Side-chain changes in a minibinder against a bacterial cAMP-binding domain

The target was a cAMP-binding domain from Eubacterium pyruvativorans, of the kind found in CRP or in regulatory subunits of cAMP-dependent protein kinases.

Target sequence: MANYETIIPTYIPILQKTPLFGTIDPADYPELLDFLQASVRRFRKGQMLVNLGDPFRHIGIVLEGTLEGSFENENFDQINMNYFQKGDLFGEALALANIEYSPIQLRALEDSLVLYLDPSVIYRTDAWDSPSKKSIIANLVRGLSLQNVFLNLKIRIHTQKSIRDKVLIYLYSLPAGPDGWKTVPFSQTALAEFLGVNRSALARELTKMKADGVLKTDRRRFLLL

Starting binder sequence: MSEEEQEILDYLDKLNEEVKEEVKSGDADPRDIIRKLATINAFAERFGGVYDLFEKWREKNES

A model of the two together, with the target as the first chain:
């Protein structure tokens, strides 16, 4: 296990950009990293961090490199879920929900350095004995709450029968600018992945929706008619 | 939607309602809220493909 104390000063700027540490004075990071039982692991390009079915008990923060998360669907197709880059957290929901068998696998796409944290420590009696520890717990609530809003939207989209209804629910969820247009923060490929639909099928449906007078598009901007 | 997907959805809806009530009460331990949110988020992320994992988790965490 690498000694995080010698390498963490280099990565303070990365930690400051994370939701978990970003509101906390870096002077408090040594106390927090010790409390969270921090350890640092290196992974070579192609190395698996987590196989399907492995225990998943840590929150990870990517300090260097890029990780790919994936799973197999009911048809045994491997499906990429997301990528984790410098500053991204992973595993917080699985570890805090006590999920012992990972439903996803994680692989390093390039040489990577990962900070592991033990979230179970928040249940210890000393978890409330300093303002910085209280801030970590508050940041976990905030991060999980924001993720919860996002994921509830994904569930609502998933339960729709048609691609058109999935698109409409998603577009209704977005804020409109002063001109009524909504900006989608995804490429069309990423949007298809978010909606859980085939990319070509999405493109065809968007064309039909435009022809039917349901919406207008301009690059990533959409106007509901 | 399949019966398994609906069962997962119903359970997640129940947990979301529990979180709302606990936040509204103002007395909930944030660590209990974290546990429930983490559970919702863990299963919601892969909704529609995780029924066997969901049932294993429930058996360990509810019995």
């Amino acid at each position: 296990m690498a000694n995080y104390e010698t390498i963490i000063p280099t990565y303070i700027p990365i930690l400051q950009k994370t939701p978990l540490f970003g509101t906390i004075d870096p002077a408090d990071y040594p106390e927090l990293l010790d409390f969270l039982q921090a350890s640092v692991r290196r992974f070579r390009k192609g190395q698996m961090l987590v196989n399907l079915g492995d225990p998943f008990r840590h929150i990870g923060i990517v300090l260097e490199g890029t990780l790919e998360g994936s799973f197999e669907n009911e048809n045994f197709d491997q499906i990429n879920m997301n990528y984790f880059q410098k500053g991204d957290l992973f595993g917080e929901a699985l570890a805090l929900a006590n999920i012992e068998y990972s439903p996803i696998q994680l692989r390093a796409l390039e040489d990577s350095l990962v900070l592991y944290l033990d979230p179970s420590v928040i249940y210890r009696t000393d978890a409330w004995d300093s303002p910085s520890k209280k801030s970590i717990i508050a940041n976990l609530v905030r991060g999980l709450s924001l993720q919860n809003v996002f994921l509830n939207l994904k569930i609502r989209i998933h339960t729709q029968k048609s691609i058109r209804d999935k698109v409409l629910i998603y577009l209704y969820s977005l804020p409109a600018g002063p001109d009524g247009w909504k900006t989608v923060p995804f490429s069309q490929t990423a949007l298809a992945e978010f909606l859980g639909v085939n990319r070509s099928a999405l493109a065809r449906e968007l064309t039909k929706m435009k022809a039917d007078g349901v919406l207008k598009t301009d690059r990533r901007r959409f106007l509901l008619l | 939607m399949s019966e398994e997907e609906q069962e997962i959805l119903d359970y997640l809806d129940k947990l979301n309602e529990e979180v709302k009530e606990e936040v509204k009460s103002g007395d909930a331990d944030p660590r209990d809220i974290i546990r429930k949110l983490a559970t919702i988020n863990a299963f919601a992320e892969r909704f529609g493909g995780v029924y066997d994992l969901f049932e294993k988790w429930r058996e360990k965490n509810e019995s």

Binding was assessed from predicted complexes, so structures and outcomes alike were computed rather than measured.

(1) When p.Asn16Tyr, p.Arg46Val, p.Phe47Ser and p.Trp57Tyr were introduced into the starting binder, predicted binding was greatly weakened. Binder Asn16 had hydrogen-bonded to target Asn148 and Asn152, and binder Trp57 to the backbone of target Ala97. Binder Arg46 and Phe47 had rested on target Phe71 and Ile155, respectively. The variant could not be placed reliably, leaving the cause unresolved.

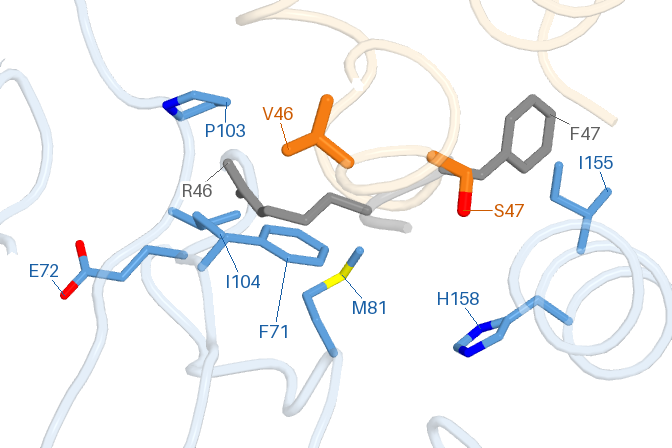
Changes p.Arg46Val and p.Phe47Ser near target Phe71 and Ile155, with old side chains gray, new ones orange and target residues blue. In every panel, a dashed line is a polar contact in that particular model; a bond that most other predictions lack is treated as absent in the text.

(2) The notable feature of p.Leu9Ser with p.Arg31Met was a far weaker modelled interaction, with no dependable binding geometry. Binder Leu9 had contacted target Ile155, while binder Arg31 had lain against target Ile122, Tyr123 and Trp128. Serine offers little nonpolar surface and methionine lacks arginine's hydrogen-bond donors, so either could have been responsible.

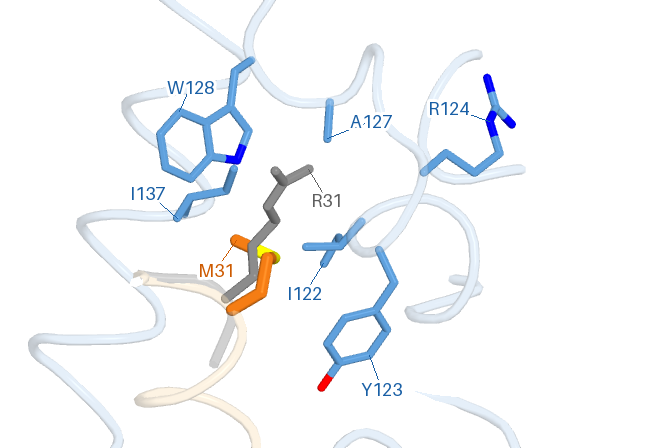
Change p.Arg31Met beside target Ile122, Tyr123 and Trp128.

(3) By the model's reckoning, the p.Ile34Thr, p.Arg35Met, p.Ala38Lys and p.Ala44Val variant was a much weaker binder than the current lead, still the starting design. Binder Ile34 and Ala38 had occupied a hydrophobic patch around target Leu96 and Leu144. Polar threonine or long, charged lysine plausibly suited it poorly, although no trustworthy complex emerged to confirm this.

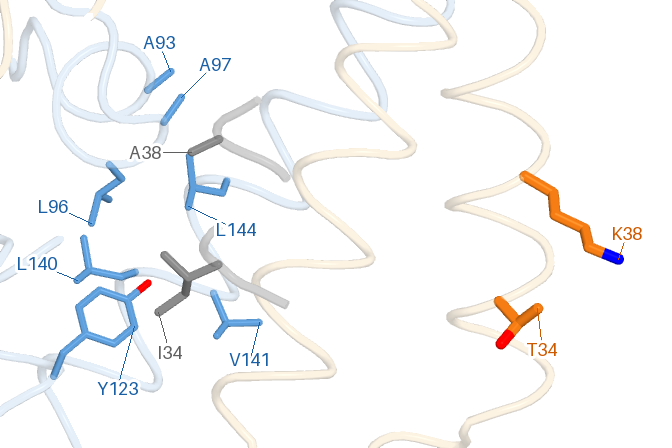
Changes p.Ile34Thr and p.Ala38Lys, laid onto the earlier design's pose, near target Leu96 and Leu144.

(4) In brief, p.Phe47Leu with p.Lys60Tyr likely made no difference to binding, and neither was retained. Binder Leu47 kept target Ile155 and added His158, whereas binder Tyr60 gave up the salt bridge to target Glu100. The effects may have been small or may have cancelled.

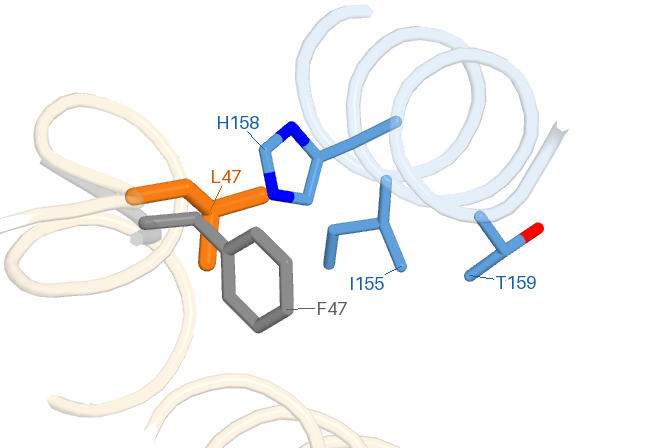
Change p.Phe47Leu beside target Ile155 and His158.

(5) Predicted affinity following p.Asn16Gln and p.Ala42Val turned out higher, and this variant became the current lead. In the second helix, binder Val42 kept target Ala93 and Leu94 and also reached Ile99. Binder Gln16 bonded to target Asn148 but no longer to Asn152. Fuller hydrophobic packing was a plausible explanation, though neither change was tested alone.

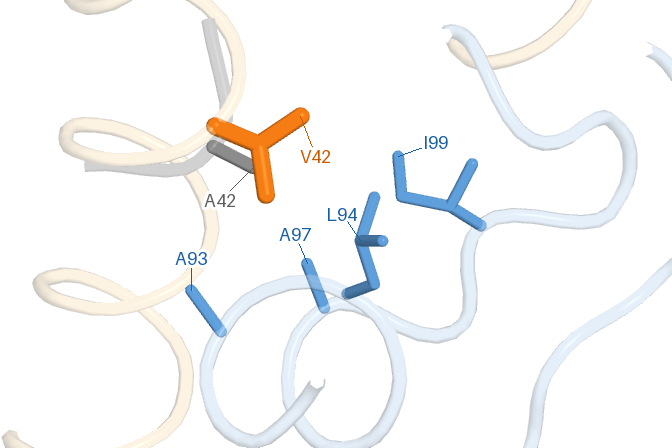
Change p.Ala42Val among target Ala93, Leu94 and Ile99.

(6) When p.Asn41Phe and p.Lys60Gln entered the current lead, computed binding was severely weakened and the binder's placement became uncertain. Binder Asn41 had hydrogen-bonded to target Gln147, Asn148 and the Leu144 backbone, which a phenyl ring cannot do. This probably mattered more than removing the charge of binder Lys60, a loss tolerated in variant 4.

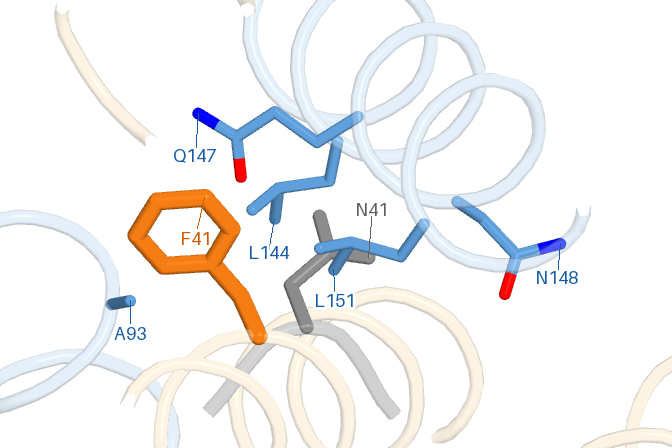
Change p.Asn41Phe facing target Leu144, Gln147 and Asn148.

(7) The main point about p.Gln16Glu with p.Arg46Phe was that the pair left the predicted interaction much as it was. Binder Glu16 regained target Asn152, and binder Phe46 extended beyond target Phe71 to Met81, Pro103 and Ile104. The contacts did not explain the lack of benefit, and the variant was set aside.

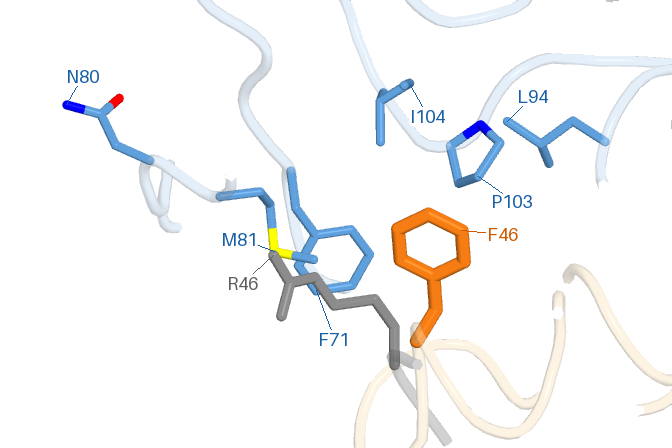
Change p.Arg46Phe near target Phe71, Met81, Pro103 and Ile104.

(8) According to the model, the p.Thr39Val and p.Arg46Phe variant was a stronger binder than the current lead, which it replaced. Binder Val39 settled against target Ala97, which threonine had only grazed, and binder Phe46 met target Phe71, Pro103 and Ile104. Both matched nonpolar side chains to nonpolar surface. Variant 7 hinted that the valine contributed, but its additional change blurred the comparison.

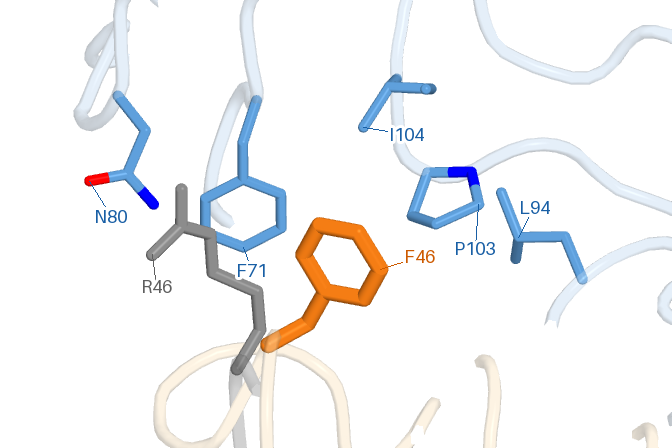
Change p.Arg46Phe beside target Phe71, Pro103 and Ile104.

(9) The verdict on p.Leu9Met, p.Arg31Phe, p.Ala38Ile and p.Gly48Val was likely much worse binding, without a credible docked arrangement. Binder Ala38 had sat against target Ala93, Leu96 and Ala97, where branched isoleucine may not have fitted. The other changes, including the loss of a flexible loop glycine, could also have contributed.

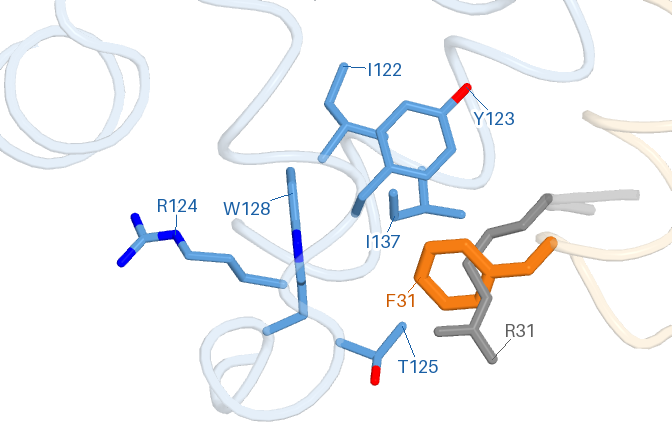
Change p.Arg31Phe near target Ile122, Tyr123 and Trp128.

(10) Modelled affinity after p.Ile34Ala and p.Asn41Thr proved far lower. Binder Ile34 had engaged target Leu96, Ile122, Leu140, Val141 and Leu144, whereas alanine merely brushed the last two. Binder Thr41 kept a hydrogen bond to target Asn148 but lost those to Gln147 and the Leu144 backbone. Both hydrophobic and polar anchoring apparently suffered.

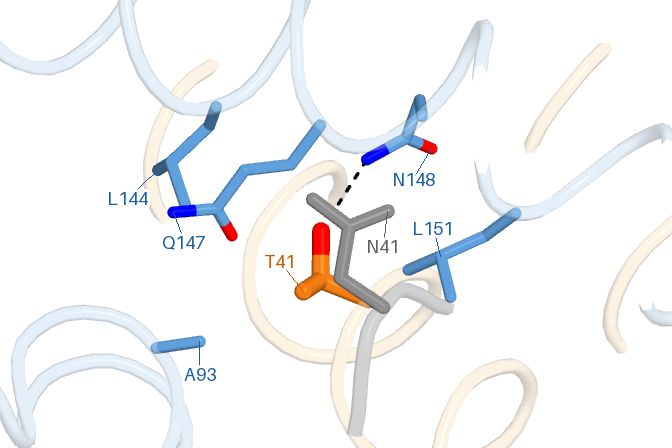
Change p.Asn41Thr facing target Leu144, Gln147 and Asn148.

(11) When p.Glu4Arg, p.Val39Ile, p.Val42Ala and p.Val50Glu were introduced, predicted binding was essentially unchanged, and the current lead stood. Binder Ile39 still met target Ala97, and binder Ala42 kept valine's partners, including target Ile99, suggesting some latitude in size at these positions. Binder Arg4 and Glu50 made no lasting contact.

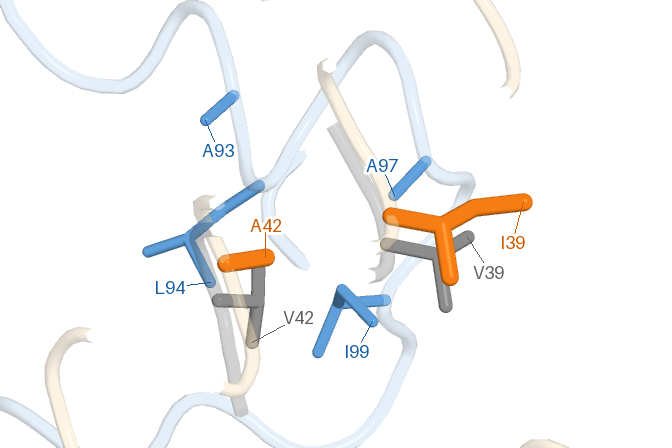
Changes p.Val42Ala and p.Val39Ile near target Ala93, Ala97 and Ile99.

(12) The key result for p.Leu37Val with p.Phe46Tyr was a greatly weakened computed interaction. The shorter binder Val37 lost target Ser145, and nearby binder Ile34 lost target Leu140 and Leu144. Binder Tyr46 exchanged target Phe71 for Met81. Looser helix packing or an ill-suited hydroxyl could each have accounted for the decline.

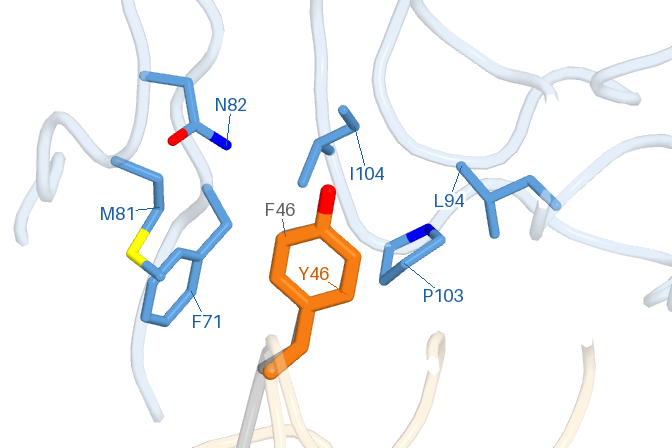
Change p.Phe46Tyr among target Phe71, Met81 and Pro103.

(13) In the model's estimation, the p.Gln6Lys, p.Glu22Met, p.Phe47Leu and p.Val50Gly variant bound more strongly than the current lead, and all four changes were carried forward. Only binder Leu47 reached the target, skimming its Ile155 and His158, so direct contacts did not explain the gain. Indirect effects were possible: binder Glu45 acquired a hydrogen bond to target Asn82, and binder Asp52 no longer lay near the like-charged target Glu74.

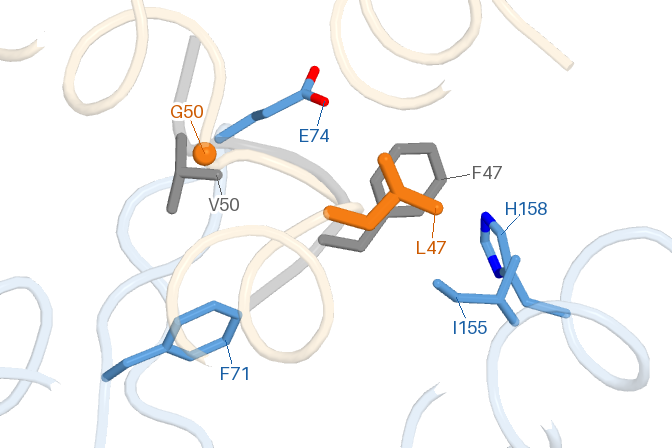
Changes p.Phe47Leu and p.Val50Gly near target Phe71, Glu74, Ile155 and His158.

(14) In short, p.Asn41Met with p.Phe46Val likely meant far worse binding. Binder Met41 lay against target Ala93, Gln147 and Leu151 but formed none of asparagine's hydrogen bonds, and the smaller binder Val46 lost target Ile104. Binder Glu45 and Trp57 also lost hydrogen bonds, suggesting a wider disturbance.

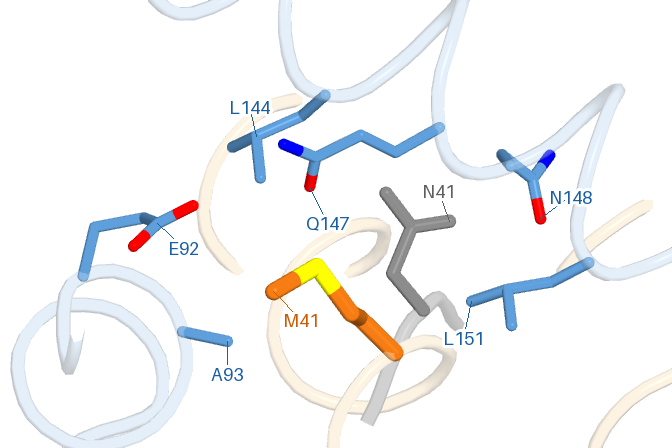
Change p.Asn41Met beside target Ala93, Gln147 and Leu151.

(15) Expected affinity following p.Asn41Thr and p.Val42Met came out much lower. Binder Thr41 made no hydrogen bonds to the target this time, while binder Met42 kept valine's contacts and added target Pro103. The missing bonds seemed the likelier cause, although a cost from methionine's bulk could not be excluded.

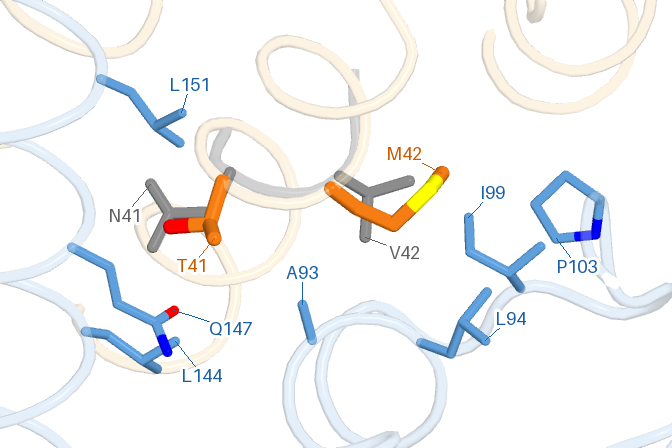
Changes p.Asn41Thr and p.Val42Met near target Ala93, Pro103 and Gln147.

(16) When p.Ile33Phe and p.Asn41Ile were placed in the current lead, modelled binding was sharply weakened. Binder Phe33 pressed more fully on target Val141, and binder Ile41 contacted target Ala93, Leu144, Gln147 and Leu151 without hydrogen bonding. Nonpolar contact again appeared unable to replace the asparagine amide, which can both donate and accept hydrogen bonds.

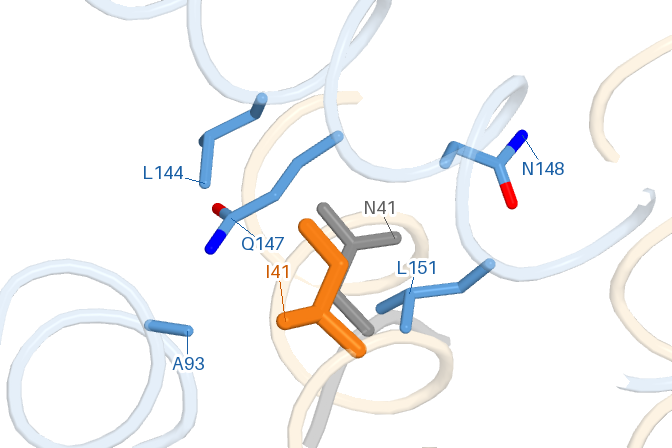
Change p.Asn41Ile facing target Leu144, Gln147 and Leu151.

(17) The central finding for p.Ala38Tyr with p.Leu53Phe was a drastically weaker predicted interaction, with no well-defined complex. Binder Leu53 had covered target Ile99 and Pro103, and binder Ala38 had nestled against target Ala93, Leu96 and Ala97. Crowding at the alanine site would fit variants 3 and 9 too, though enlargement there was never isolated.

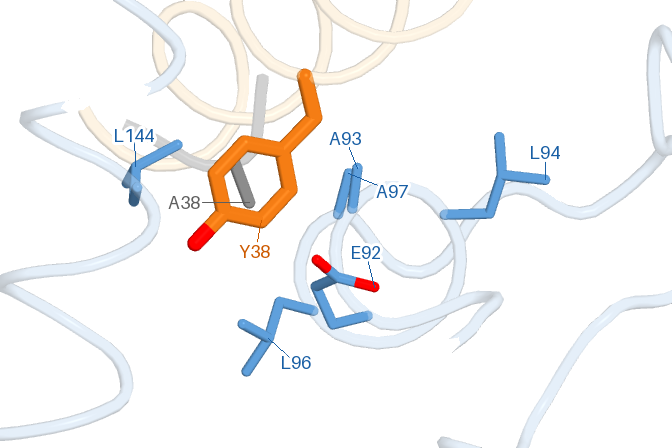
Change p.Ala38Tyr among target Ala93, Leu96 and Ala97.

(18) By the model's reckoning, the p.Leu47Met and p.Lys60Tyr variant was a weaker binder than the current lead. Binder Met47 made no persistent contact, binder Tyr60 lost the salt bridge to target Glu100, and binder Glu45 lost its bond to target Asn82. Because variant 4 had tolerated the same tyrosine, the bridge's value may have depended on context.

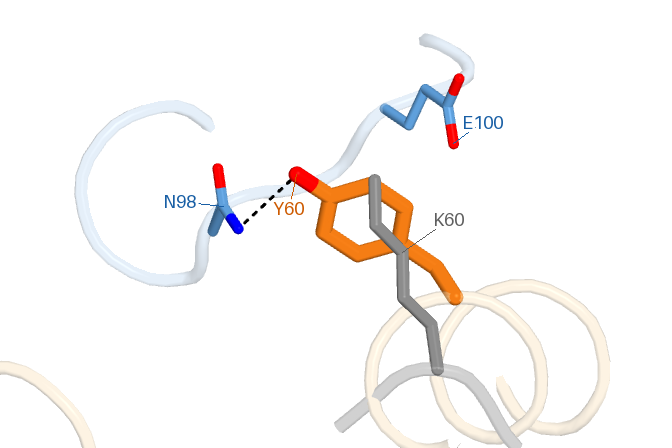
Change p.Lys60Tyr beside target Asn98 and Glu100.

Variant 13 was the best design overall, with a confidently modelled interface and far better predicted binding than the start. It carried p.Gln6Lys, p.Asn16Gln, p.Glu22Met, p.Thr39Val, p.Ala42Val, p.Arg46Phe, p.Phe47Leu and p.Val50Gly.

Final binder sequence: MSEEEKEILDYLDKLQEEVKEMVKSGDADPRDIIRKLAVINVFAEFLGGGYDLFEKWREKNES

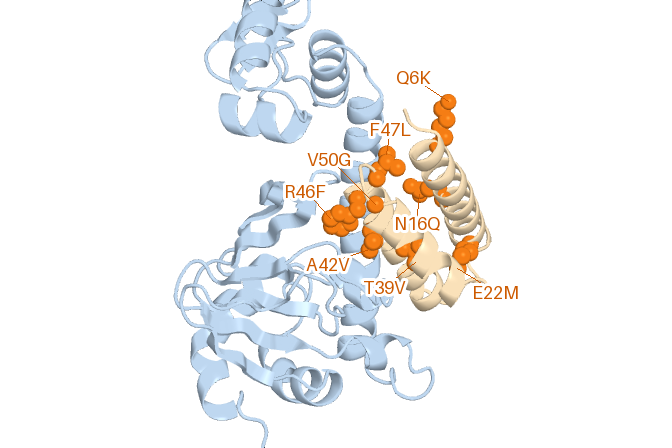
The final complex, with the target pale blue, the binder pale orange and side chains differing from the start shown as orange spheres.

The predictions favored an interface carried by the binder's second helix, although changes always came in groups and individual preferences remained inferences. Its polar anchor was Asn41, bonded to target Gln147, Asn148 and the Leu144 backbone. Around it, the favored binder had large aliphatic Ile34 and Leu37 near target Leu144, a small Ala38, modest nonpolar residues at 39 and 42 against target Ala97 and Ile99, and Phe46 on target Phe71, Pro103 and Ile104. At the margins, binder Arg31 covered target Tyr123 and Trp128, binder Trp57 bonded to the target Ala97 backbone, and binder Lys60 paired with target Glu100.

The predictions disfavored every variant that replaced binder Asn41 or Arg31, enlarged Ala38, or shortened Ile34 or Leu37. Binder positions 16, 39, 42, 47 and 50 appeared more accommodating, but added nonpolar contact never made up for losing the central asparagine.